Side-chain choices in a nanobody against a Methylomonas DUF2288 protein

The starting design is a 122-residue nanobody, modelled against a DUF2288 domain-containing protein from Methylomonas. It sits on a largely hydrophobic patch where the target's helices, strands and loops meet. Every structure and verdict here comes from prediction, not from measurement.

Target: MTDSLRDLEKTKLNQETSLISWLELQRFFAAGLAISVEKELDLVEVAYQFSIDNKQIVNDWLQAKRIAPVSDQLARDWFENKADVWAVVVKPWILVQDATTRPSAINH

Starting design: QLQLVESGGGLVQAGGSLRLSCTASGFSFHMGWFRQGPGKEREFVASIFYGGGSTYYADSVKGRFTISRDNAKNTLYLQMNSLKSEDTAVYYCATGFSMGIIVVDPEDYDYWGKGTRVTVSS

Numbering is sequential along each chain, with no antibody scheme, and all mutations are in the binder. Its F29 lies at the centre of the patch, with F27, Y50, F97, M99 and I101 covering the surrounding surface. At the polar edge, binder D110 forms a salt bridge with target K55.

The first mutant is F29→L, replacing a ring that rests against target I35, F50, V58, L62 and W93. Its predicted binding underperforms the start, which remains the working design. No reliable bound arrangement emerges, so any reason is an inference, but leucine may be too small to span these residues.

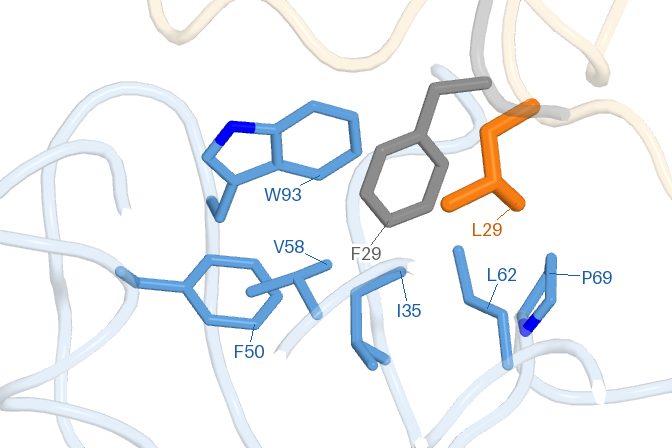
F29→L laid onto the earlier design's pose, with the old side chain gray, the new one orange, and target I35, F50, V58, L62, P69 and W93 blue. Throughout, dashed lines are the polar contacts of just the one model drawn; a bond that most other predictions lack is treated as absent in the text.

F97→Q changes a ring lying against target N59 and L62. Here binding is predicted to be weaker than that of the working design. The mutant cannot be placed with confidence, and a polar amide is plausibly a poor cover for the target's leucine.

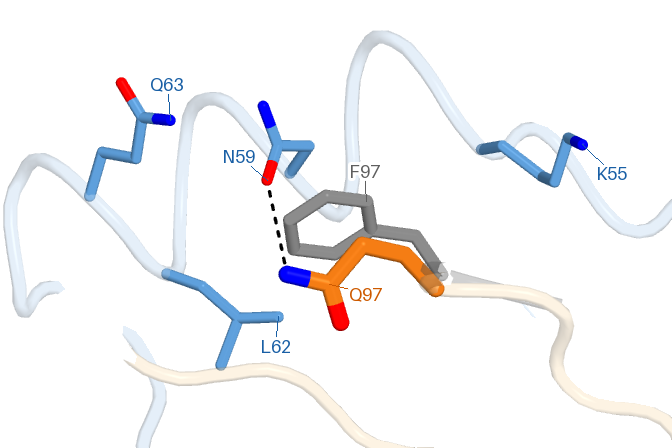
F97→Q beside target K55, N59, L62 and Q63.

F27→Y adds a hydroxyl to a residue that contacts target L62 and P69 and makes a backbone hydrogen bond to Q63. If tested, it is expected to come out behind the working design. Its placement is uncertain, but the hydroxyl may lack room or a polar partner.

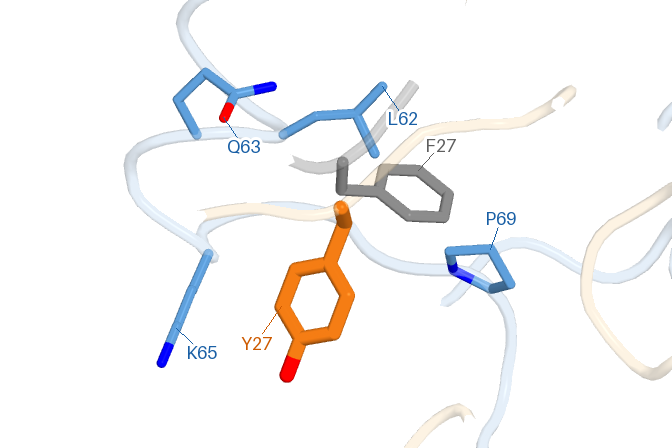
F27→Y with target L62, Q63, K65 and P69.

F29→I, F49→Y and I101→R come together. Binder F29 fills the central patch, F49 has no consistent contact, and I101 leans on target P92. The computed verdict is essentially no change, and the mutations are not kept. I29 reaches only target L62 and W93, while Y49 and R101 make no lasting contact. The contacts do not explain why these losses are tolerated.

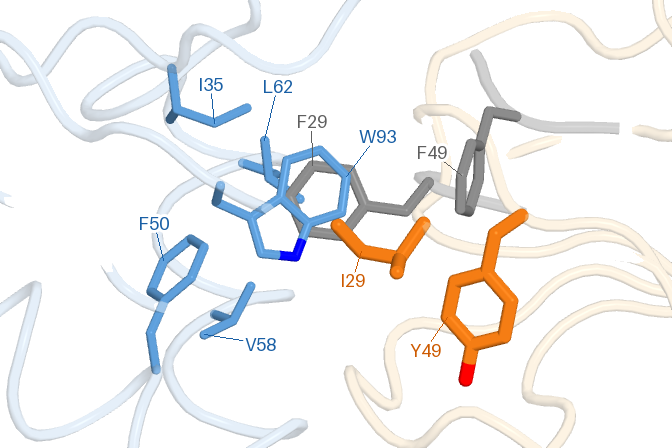
F29→I and F49→Y with target I35, F50, V58, L62 and W93.

F29→W puts a larger ring in the same central cluster. The modelled interaction loses strength against the working design. There is no dependable pose to inspect, though tryptophan may be too bulky for a space that suits phenylalanine.

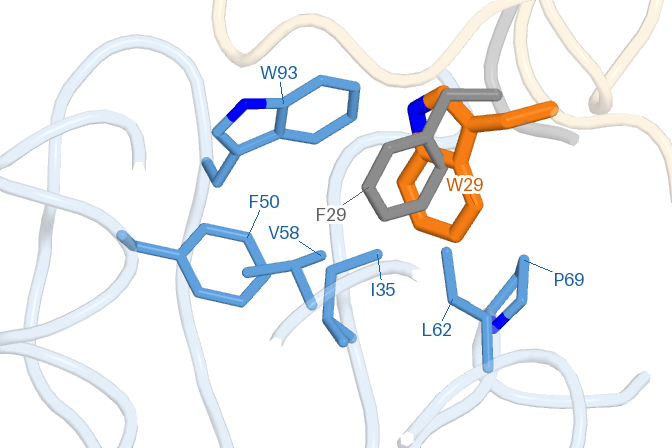
F29→W among target I35, F50, V58, L62, P69 and W93.

S98→E replaces a serine that only grazes target D53 and K55. Think of it as a predicted downgrade to binding. The geometry is unresolved, but crowding or repulsion from the target's aspartate could outweigh any attraction to its lysine.

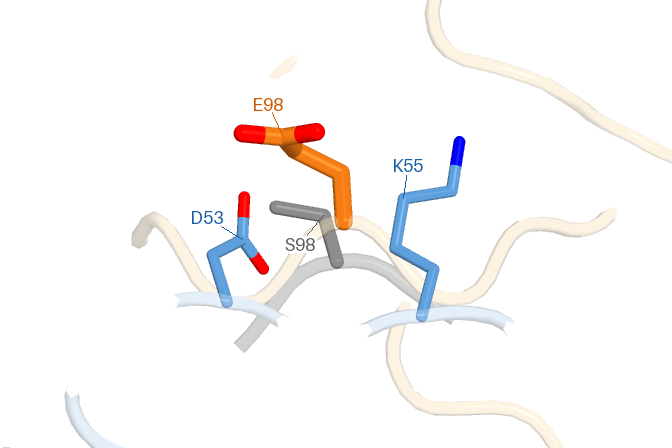
S98→E next to target D53 and K55.

The next mutant combines H30→N, M99→T and I101→R. Binder H30 has no stable contact, I101 touches target P92, and M99 lies against target F50, D53 and V58, with backbone hydrogen bonds to D53 and W93. Predicted binding parallels the working design, which stays as it is. T99 keeps those backbone bonds and the packing with target F50 and V58, and adds hydrogen bonds to D53 and the F50 backbone. R101 merely brushes target D53, and N30 stays unengaged. A gain at 99 might be offsetting a loss at 101, but this mutant cannot separate them.

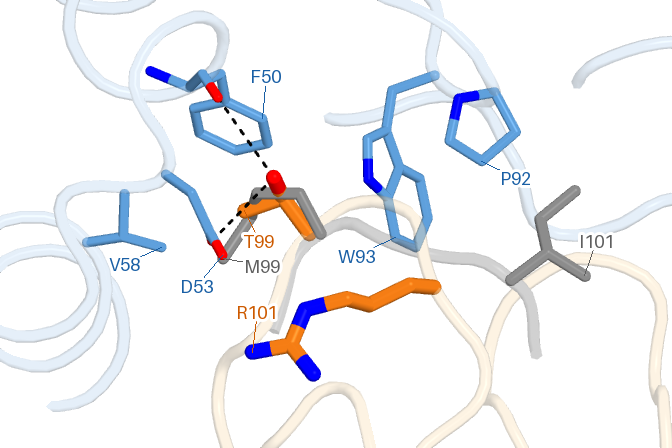
M99→T and I101→R with target F50, D53, V58, P92 and W93.

Y50→M removes a binder ring resting on target G32 and P69. This mutant's binding is computed to be weaker than the working design's. No trustworthy pose results. A flat ring probably covers glycine and proline better than a flexible chain does.

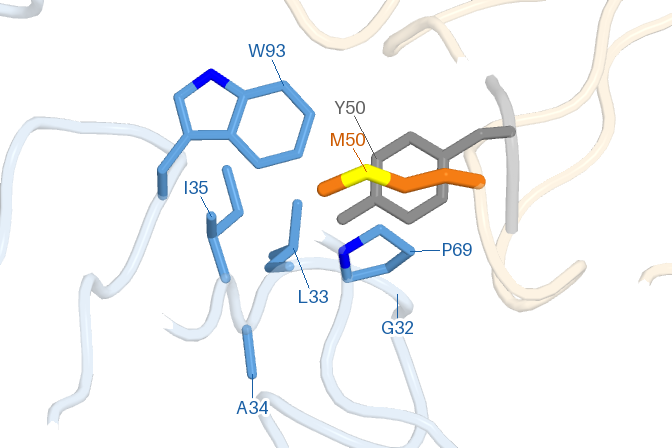
Y50→M near target G32, L33, A34, I35, P69 and W93.

F29→E, F97→S and E107→W alter the central ring, the ring on target N59 and L62, and a glutamate that skims target K55. By prediction, this combination should finish behind the working design. It finds no convincing placement. Putting a charge in the hydrophobic patch while removing two phenylalanines is a likely cause, though the blame cannot be divided.

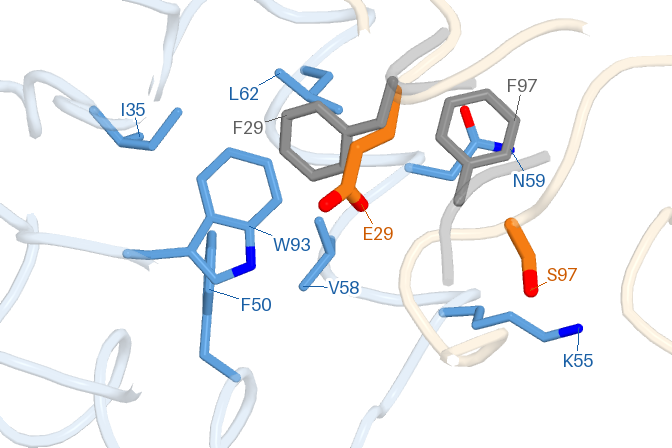
F29→E and F97→S laid onto the earlier design's pose, with target I35, F50, N59, L62 and W93.

M99→E puts an acid where methionine meets target F50, D53 and V58. If it is introduced, the predicted verdict is impairment. Its contacts cannot be read reliably, but a carboxylate would presumably suit neither the hydrophobic neighbours nor the aspartate.

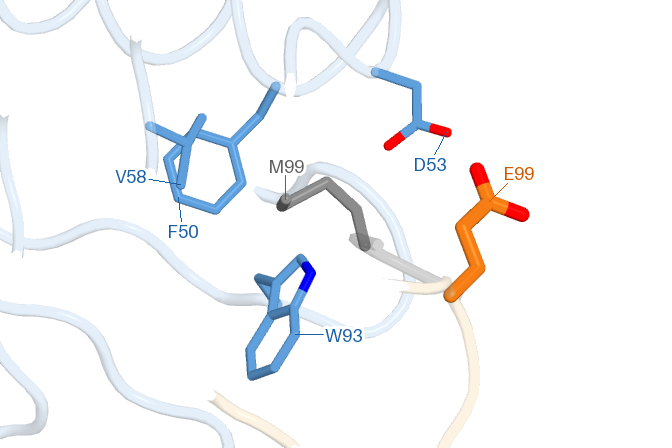
M99→E with target F50, D53, V58 and W93.

F29→I now appears alone, replacing the central ring with a branched chain. The computed interaction loses strength against the working design, and its pose is uncertain. As with leucine, incomplete filling is plausible. The earlier level result suggests that F49→Y, I101→R or both compensated, by no route evident in the contacts.

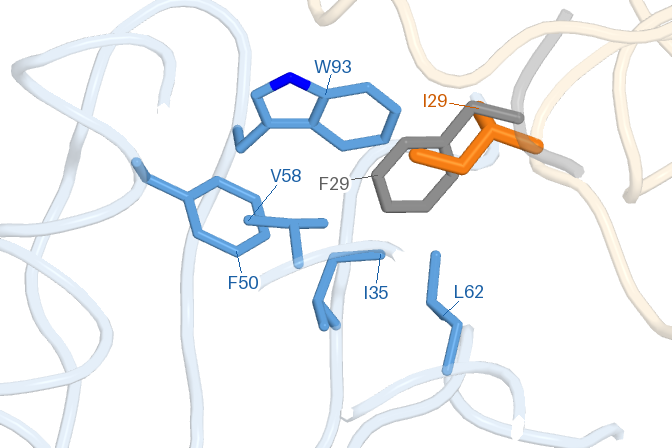
F29→I among target I35, F50, V58, L62 and W93.

F27→L, M99→L and Y111→G are made together. F27 covers target L62 and P69, M99 meets target F50, D53 and V58, and Y111 lightly touches target N59. Count the set as an expected downgrade. The complex is too uncertain to describe. Lost aromatic surface or a poorer fit at 99 could each contribute.

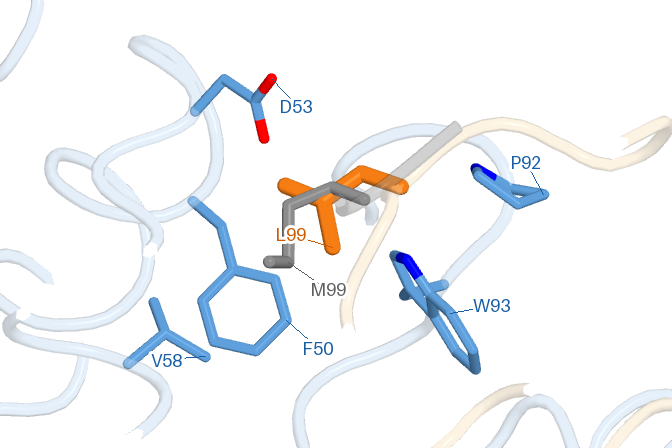
M99→L with target F50, D53, V58, P92 and W93.

G100→R adds a long, positive side chain where glycine has no regular contact. In prediction, this mutant outperforms the working design by a large margin and takes its place. R100 makes only glancing contact with target D53, while binder M99 gains packing against target N54. Attraction to the aspartate may help, as may a stiffer loop once glycine is gone, but these modest contacts do not fully explain so large a gain.

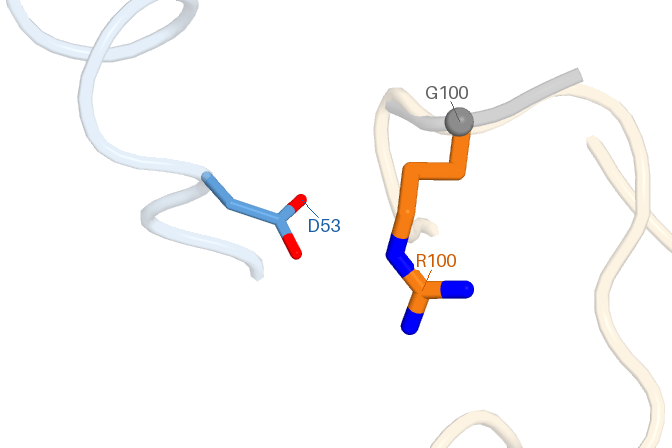
G100→R beside target D53.

R100→L exchanges that arginine at the fringe of target D53 for an uncharged residue. Its predicted binding is weaker than that of the new working design, so arginine stays. L100 has no persistent contact. Binder S98 also loses a hydrogen bond to target D53, and binder E107 a backbone hydrogen bond to target K55. A positive charge here may help seat the surrounding loop.

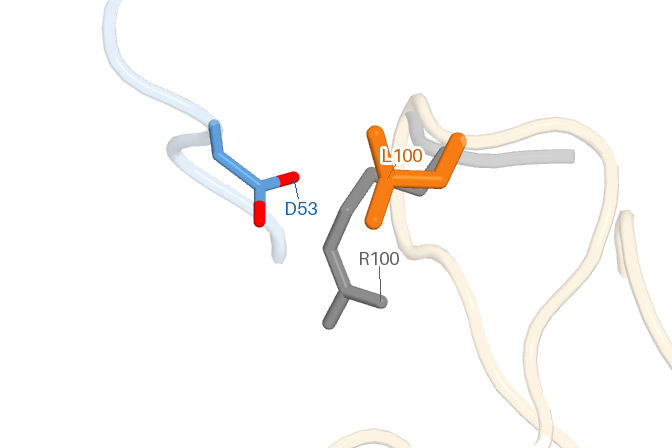
R100→L beside target D53.

F29→S puts a small polar residue in place of the ring touching target I35, F50, V58, L62 and W93. It is expected to come out far behind the working design. Serine reaches only W93 of that group. Binder F27 loses its backbone bond to target Q63, and M99 its packing with target D53 and N54. New packing from binder F49 to target P92 and a salt bridge from binder D108 to target K55 apparently cannot make up for an emptied centre.

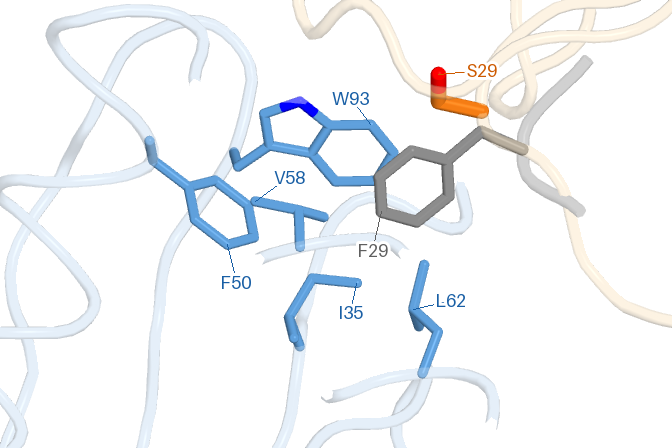
F29→S among target I35, F50, V58, L62 and W93.

M99→T is now tried alone. In the working design, methionine contacts target F50, D53, N54, V58 and W93. The predicted verdict is improvement, and threonine is carried forward alongside R100. T99 packs only against target F50, but keeps the backbone bonds to D53 and W93 and adds hydrogen bonds to D53 and the F50 backbone. Binder G52 also gains a backbone-to-backbone bond with target A31. A well-placed hydroxyl seems worth more at this partly polar edge than methionine's wider reach.

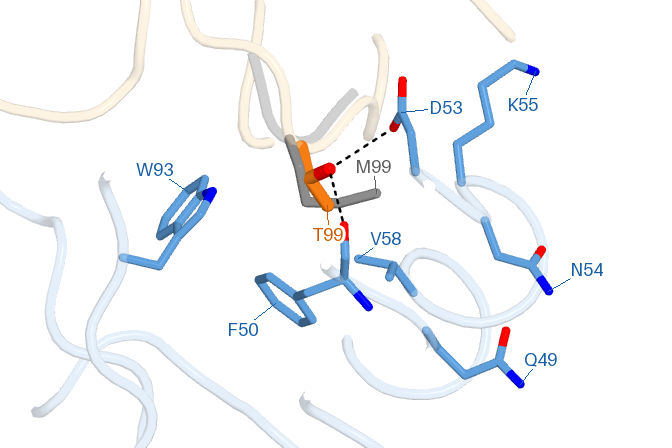
M99→T with target F50, D53, N54, V58 and W93.

F27→Y, S98→T and R100→E come next. F27 still lies on target L62 and P69, while S98 hydrogen-bonds to target D53 and R100 now forms a salt bridge with it. The modelled interaction loses a great deal of strength against the working design, and no credible pose remains. Reversing the charge beside the aspartate is a reasonable suspect, but F27→Y is already unfavourable alone and S98→T is never isolated.

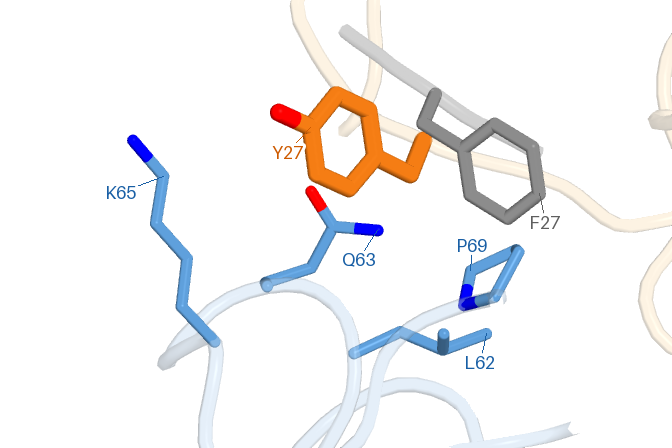
F27→Y near target L62, Q63, K65 and P69.

F29→Y, G52→L and D108→Y change the central ring, the glycine bonded to target A31, and an aspartate just within reach of target K55. Think of this set as a large predicted downgrade. Y29 contacts target I35, L62, P69 and W93 but leaves F50 and V58. L52 keeps the backbone bond, and Y108 rests on target K55. Binder F97 leaves target N59 and picks up F50, V58 and W93, while T99 loses its bond to the target F50 backbone and R100 its salt bridge. The hydroxyl at 29 may force the centre to repack, although any of the three mutations could contribute.

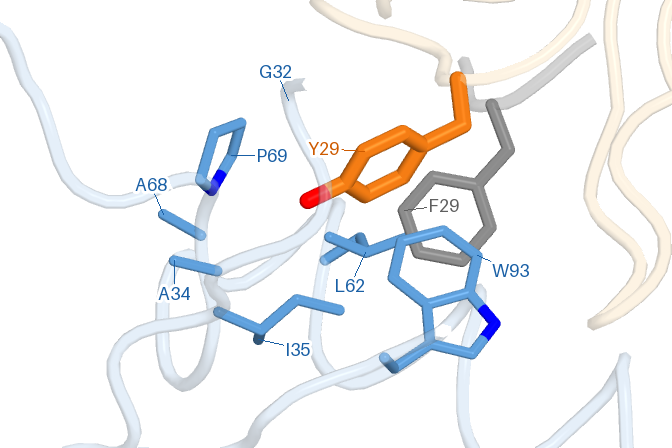
F29→Y with target G32, I35, L62, P69 and W93.

G52→K, R100→K and D105→R are combined. G52 has its backbone bond to target A31, R100 pairs with target D53, and D105 has no settled contact. This mutant's predicted binding outperforms the working design, and all three mutations are kept. K52 retains the backbone bond and adds packing against target A31, and binder D110 gains packing against target K55. K100 only brushes target D53, so that salt bridge appears dispensable. The extra packing or the more positive overall charge may help, but no single mutation can take the credit.

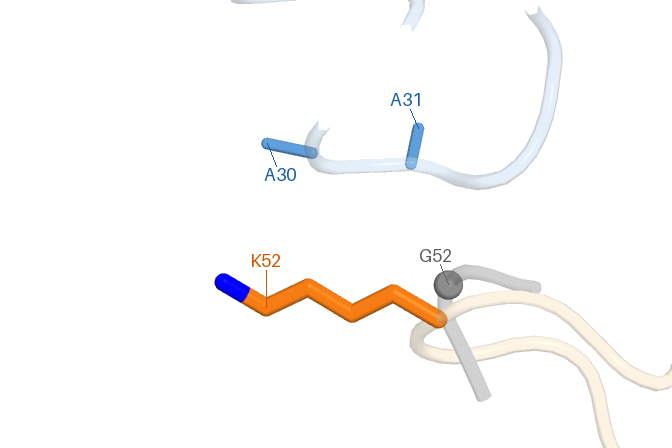
G52→K beside target A30 and A31.

That mutant is the best of the series, with a confidently modelled interface and predicted binding far better than the start's. Its net changes are G52→K, M99→T, G100→K and D105→R.

Final design: QLQLVESGGGLVQAGGSLRLSCTASGFSFHMGWFRQGPGKEREFVASIFYGKGSTYYADSVKGRFTISRDNAKNTLYLQMNSLKSEDTAVYYCATGFSTKIIVVRPEDYDYWGKGTRVTVSS

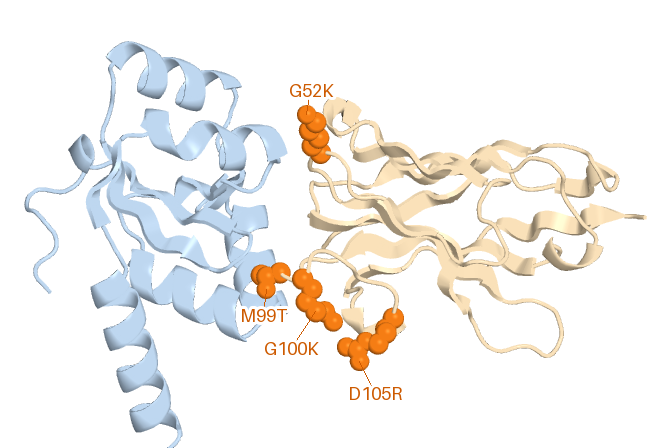
The whole final complex, with the target pale blue, the binder pale orange, and side chains that differ from the start as orange spheres.

What the predictions favour against this target is an aromatic centre with a hydrogen-bonding rim. Binder position 29 does best as phenylalanine, spanning target I35, F50, V58, L62 and W93, and every single replacement tried there fares worse. Around it, they favour F27 on target L62 and P69, F97 on target N59 and L62, and Y50 on target G32, P69 and W93. In the final model, binder F49 and I101 add further cover around target W93, though neither is varied alone.

At the rim, the predictions favour threonine at 99, bonding to target D53 and the F50 backbone, with a small serine at 98 and a positive residue at 100. Binder E107 and D110 engage target K55, and Y111 hydrogen-bonds to target N59. Binder K52 and R105 are supported only as part of a combination. The changes to avoid are resizing the ring at 29 or making that position polar, adding a hydroxyl at 27, giving up the rings at 50 or 97, and placing acidic side chains at 98 to 100, next to target D53.